Redesigning a minibinder against ribosomal protein uL24

The target is large ribosomal subunit protein uL24 from Rickettsia bellii.

Target sequence: MIKLKVKKGDEVIVITGKYKGKKGKILKVFPEQNKIVVSGINLVKKHTKPTKVSEGGIITKELPIDISNVAHVDPKTGNPTKVAFKFLEDGSKVRIAKKSGEIIGKEGK

Starting binder sequence: MSMEERLRKIAKLIYEEQLRRGQKPIYEEEDLYLFLLMVYEEEPEEFSEDRSIEEIAEEYFDFLFN

Predicted starting complex, target first:
């Protein structure tokens, strides 16, 4: 499926792999690659060297993970949930947690 | 060479080193490129033109896998 149900800012939980059970918010989505970056997940820290134009520091970045490794967190219950789309009366599209019916976020079409 | 091309070559070198080690790759080449791009956006001096792509690739391979 080309269209992804995830958006930047969605709360997700990792359902497989090294980070199973960890929650975080989506920081970036790479739709063509089916990859996402989740806050605090797959985190690496690299010390940079000082240069003429930079004092150096620590690079803290999350590496991408496959979208299939996560599930949405239901904002009402905090449990993993499937996502459905719903149209509001003004015609806007929203994503909802299937079990609770709670709105997860707006669809940015 | 464009910066995008530099980053992609670096990612390729890191990916190829994974393959050379004879292990199933942990990171795909595109994942490595996207990571490098995110680093570049925050610390462009990490990829300055006075550093060779081989030097950078070795540094980042060691960082990611050691």
């Amino acid at each position: 499926m080309i269209k992804l149900k995830v958006k930047k800012g969605d709360e997700v939980i990792v359902i497989t792999g090294k980070y199973k059970g960890k929650k975080g918010k989506i920081l970036k989505v790479f739709p063509e690659q089916n990859k996402i970056v989740v806050s605090g997940i797959n985190l690496v820290k690299k010390h940079t060297k000082p240069t003429k134009v930079s004092e150096g520091g620590i690079i803290t970045k999350e590496l991408p993970i496959d979208i299939s490794n996560v599930a949405h967190v239901d904002p009402k219950t905090g449990n993993p949930t499937k996502v459905a789309f719903k149209f509001l009366e003004d015609g806007s599209k929203v994503r909802i947690a299937k079990k609770s019916g709670e709105i997860i976020g707006k669809e940015g079409k | 060479m464009s910066m995008e091309e530099r980053l992609r070559k670096i990612a390729k070198l890191i990916y190829e080193e994974q393959l050379r080690r004879g292990q199933k790759p942990i990171y795909e080449e595109e994942d490595l490129y996207l990571f490098l791009l995110m680093v570049y956006e925050e610390e462009p001096e990490e990829f300055s033109e006075d550093r060779s792509i081989e030097e950078i690739a070795e540094e980042y391979f060691d960082f990611l896998f050691n």

Every structure and binding outcome here is a computer prediction, not a measurement.

How does a mutant with M to Y at position 38 of the binder stack up against the starting design, our baseline? Slightly behind it in predicted binding, so the swap is dropped. It puts a bulky ring in place of a flexible side chain in helix 2, but neither version docks reliably enough to explain the difference.

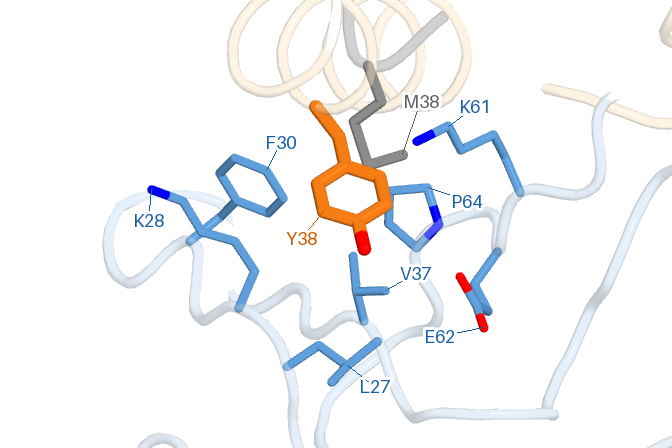
M to Y at position 38, with the old side chain in gray, the new one in orange, and target residues including K28, F30, V37 and P64 in blue. These views use one predicted model apiece and draw its polar contacts as dashes; only those that persist from model to model count as bonds in the text.

With L to V at position 34 and V to P at position 39, would the binder lose grip? Yes, its predicted grip loosens, and the baseline stays. Both sit in helix 2, which proline could disrupt, though there is no trustworthy pose to check.

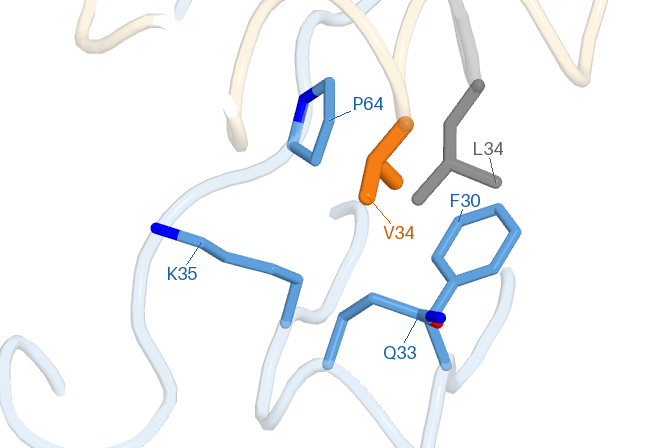
L to V at position 34, with target F30, Q33, K35 and P64.

Would V to K at position 39 and L to V at position 64 make a stronger or weaker binder? Weaker, by prediction, so neither is kept. Helix 2 gains a positive charge and helix 3 loses some bulk. The lysine-rich target may repel that charge, but the docking remains uncertain.

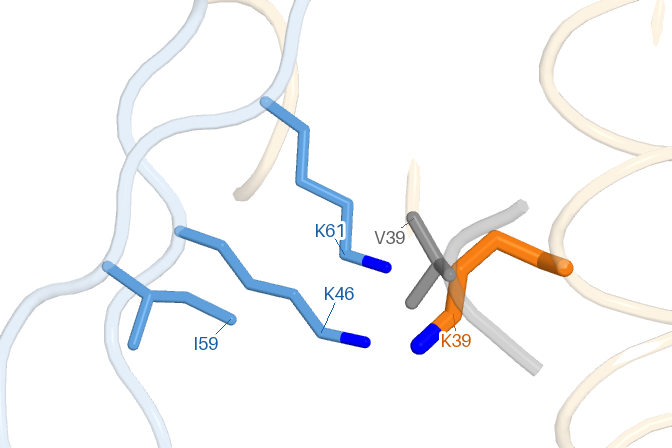
V to K at position 39, with target K46, I59 and K61.

Would you expect M to H at position 38, E to W at position 59 and L to M at position 64 to help the binder engage? No, they are predicted to hinder it, and are discarded. Helix 2 loses a hydrophobic side chain and helix 3 a negative charge, but no dependable contacts show whether either matters.

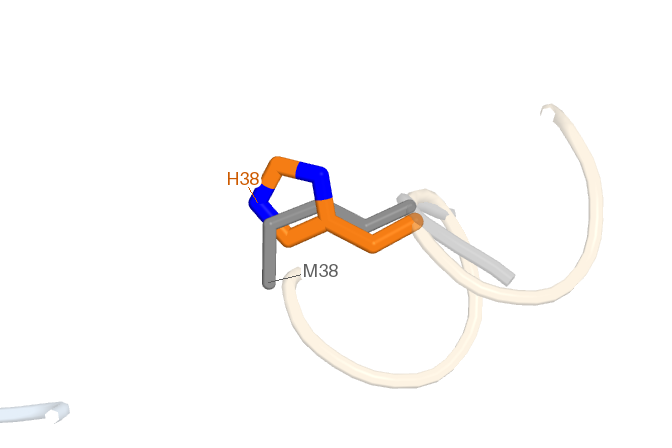
M to H at position 38, with the old binder laid onto the new pose and no target residue near enough to draw.

How does a mutant with M to E at position 38 and F to K at position 63 compare with the baseline? Its computed binding falls behind, so the baseline holds. Both swaps trade hydrophobic side chains for charges, in helices 2 and 3. That may cost packing, although the binding mode is unresolved.

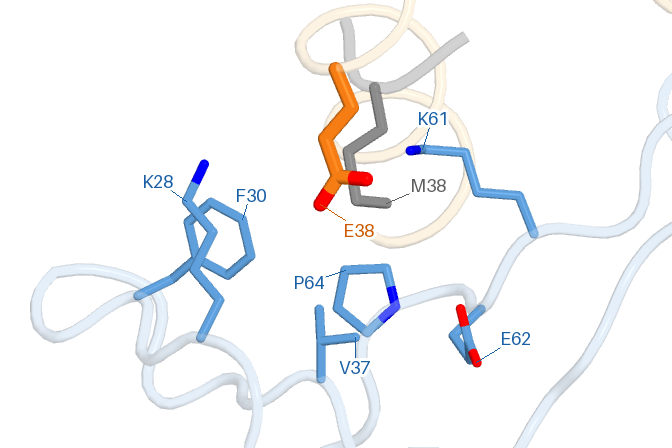
M to E at position 38, with target residues including K28, F30, V37 and P64.

Would E to D at position 28, E to I at position 46 and D to E at position 50 loosen the binder's grip? Yes, a looser grip is expected, and none is kept. These loop swaps resize two acidic side chains and make another hydrophobic. Without a settled pose, the cause is unclear.

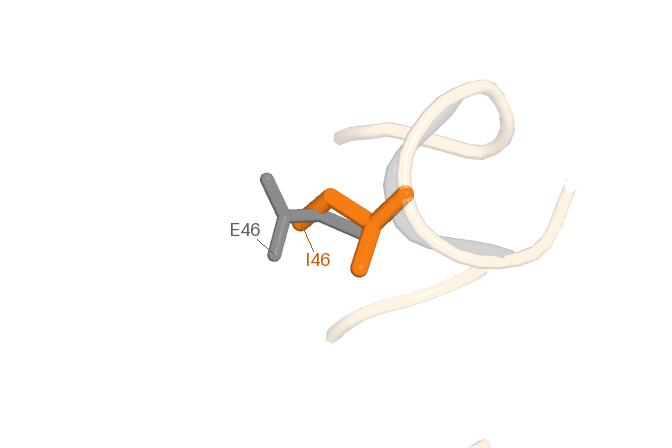
E to I at position 46, with the old binder overlaid on the new pose and no target residue in drawing range.

Is the binder stronger or weaker with L to M at position 34, E to Q at position 42 and Y to D at position 60? Weaker, as modelled, so the starting design remains the baseline. Helix 2 loses a charge and helix 3 trades a ring for an acid, again with no reliable contacts to interpret.

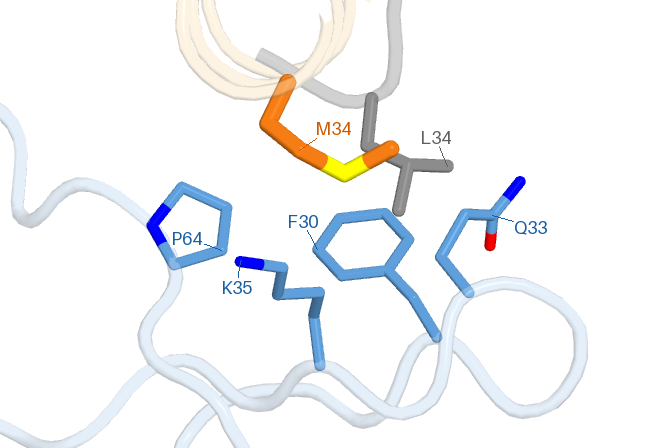
L to M at position 34, with target F30, Q33, K35 and P64.

Should V to M at position 39 help the binder engage? No, predicted engagement seems unaffected, and the swap is left out. The longer side chain reaches from helix 2 to rest against target K61, but that contact brings no evident advantage.

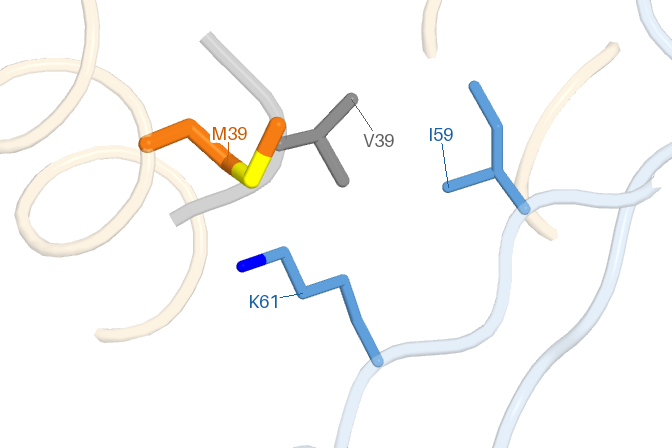
V to M at position 39, with target I59 and K61.

Where does a mutant with P to E at position 25, E to F at position 43 and L to I at position 64 stand against the baseline? Ahead in predicted binding, and it becomes the new baseline.

Unlike the start, it has a credible pose. In the binder's loops, E25 lies against target K18 and F43 against target I59, while I64 in helix 3 only grazes target V44 and L63. An acid beside a lysine and a ring on a hydrophobic side chain both make chemical sense, but the credit cannot be divided.

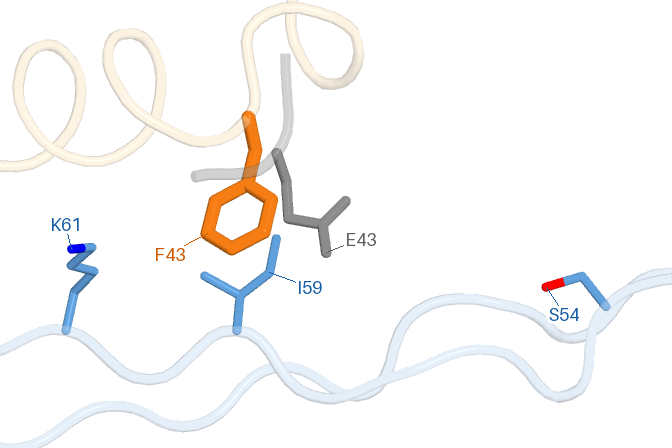
E to F at position 43, with target S54, I59 and K61.

Would D to T at position 31 cost the binder grip? No, its computed grip tightens, and the swap is carried forward.

In helix 2, D31 forms a salt bridge with target K35 and touches target P64. T31 keeps the P64 contact and hydrogen-bonds to K35 instead. Binder M38 takes over from binder L34 against target P64, and binder I64 settles onto target L63. Threonine may let the helices seat better, outweighing the lost salt bridge.

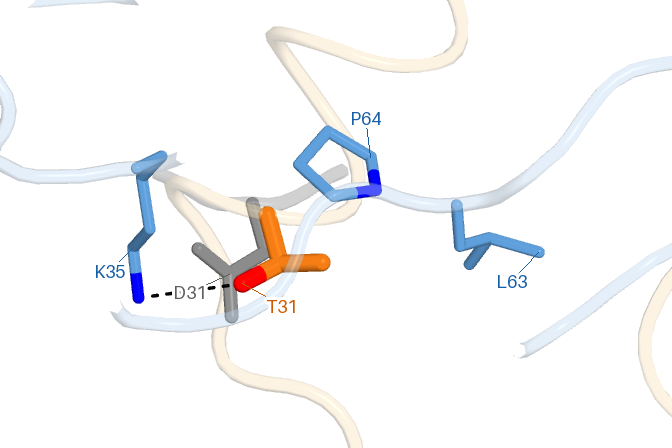
D to T at position 31, with target K35, L63 and P64.

Would you call a mutant with V to E at position 39 and F to M at position 63 stronger or weaker? Stronger, by prediction, and both swaps join the baseline.

Where V39 in helix 2 only brushes target I59 and K61, E39 forms salt bridges with target K46 and K61. In helix 3, M63 keeps phenylalanine's contact with target K46 and adds target V44. Target K46 also gains packing from binder F43 and a hydrogen bond from binder Y60 while losing its salt bridge to binder E59, and binder E46 leaves target I59.

Neither swap is tested alone. Still, a preference for acid at position 39 would fit the level result with methionine and the setbacks in mutants carrying lysine or proline.

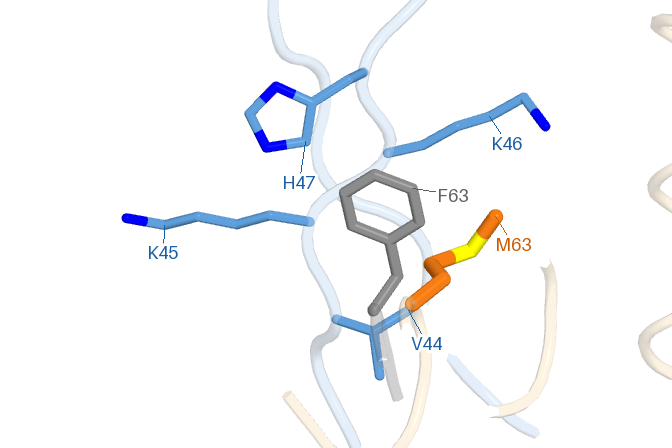
F to M at position 63, with target V44, K45, K46 and H47.

Would you expect E to T at position 30 and L to Q at position 37 to aid engagement? Yes, they are predicted to help slightly, and both helix 2 swaps are kept. T30 rests on target Q33 just as E30 does, and Q37 skims target F30 where L37 has no lasting contact. Binder E28 also stops crowding target D66, so less repulsion between acids may contribute.

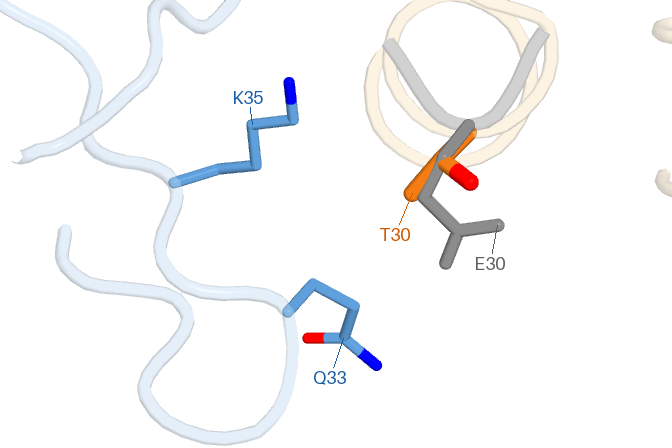
E to T at position 30, with target Q33 and K35.

How does a mutant with E to Y at position 25 and F to D at position 35 measure up to the baseline? Far behind in predicted binding, so both swaps are rejected.

In the loop, Y25 finds no steady partner to replace E25's salt bridge with target K18. In helix 2, F35 lies against target K61 and L63, whereas D35 still touches L63 and forms salt bridges with target K46 and K61. Some packing appears elsewhere, but binder T31, E42 and F43 lose their links to target P64, K61 and K46, respectively. The new salt bridges may not repay the loss of a ring and the cost of pulling an acid out of water, though either swap could be responsible.

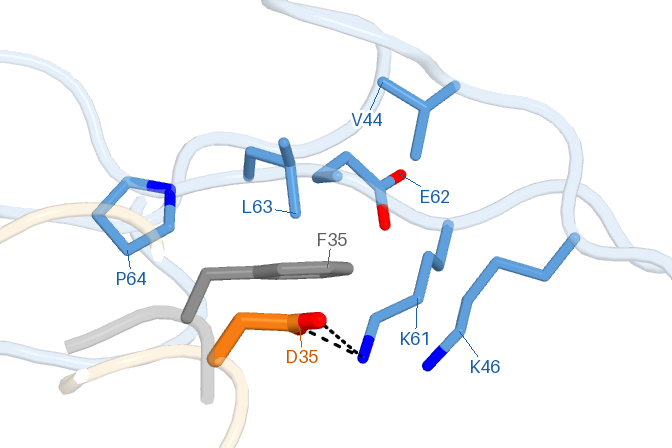
F to D at position 35, with target residues including K46, K61 and L63.

Would the binder lose grip with I to Q at position 26? No, its modelled grip stays about the same, and the baseline is retained. Neither side chain at this loop position holds a steady contact with the target. Binder F35 picks up target E62 and binder E45 meets target T51, to no clear benefit.

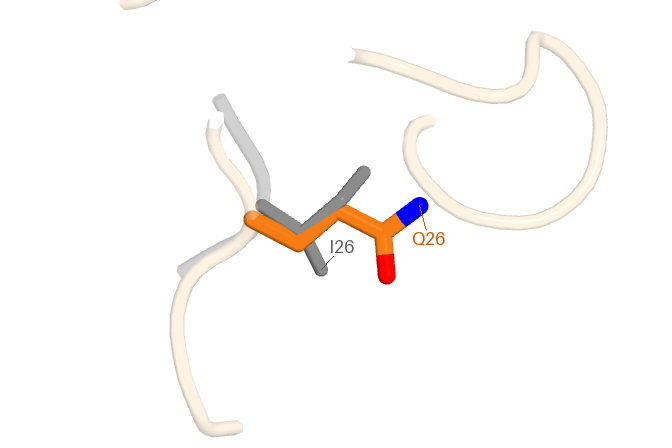
I to Q at position 26, with no target residue close enough to show.

The best design overall carries E25, T30, T31, Q37, E39, F43, M63 and I64. It is predicted to bind far better than the start, with moderate confidence in its interface.

Final binder sequence: MSMEERLRKIAKLIYEEQLRRGQKEIYEETTLYLFLQMEYEEFPEEFSEDRSIEEIAEEYFDMIFN

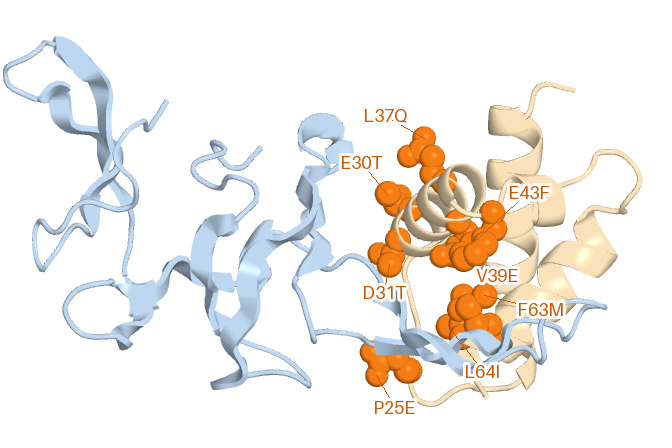
The final complex, with the target in pale blue, the binder in pale orange and the side chains that differ from the start as orange spheres.

The predictions favor a binder that covers the target's hydrophobic patches and meets its lysines with acids. Helix 2 supplies much of the packing, with L34 and M38 on target F30, M38 also on target V37 and P64, and F35 on target K61 and L63. Binder F43 and M63 extend that cover to target I59 and V44.

Among the binder's acids, E25 pairs with target K18, E28 with K35, E39 with K46 and K61, E41 with K28, E42 with K61, E46 with K46, and E59 with K49. Binder Y27, T31 and Y60 add hydrogen bonds to target N42, K35 and K46, respectively.

More acid is not always favored, since threonine beats aspartate at position 31. Tyrosine at 38 is slightly disfavored. With less certainty, because these swaps come bundled with others, the predictions also argue against acids at 35 or 38, lysine at 39 or 63, proline in helix 2, and giving up the binder's E25 or Y60.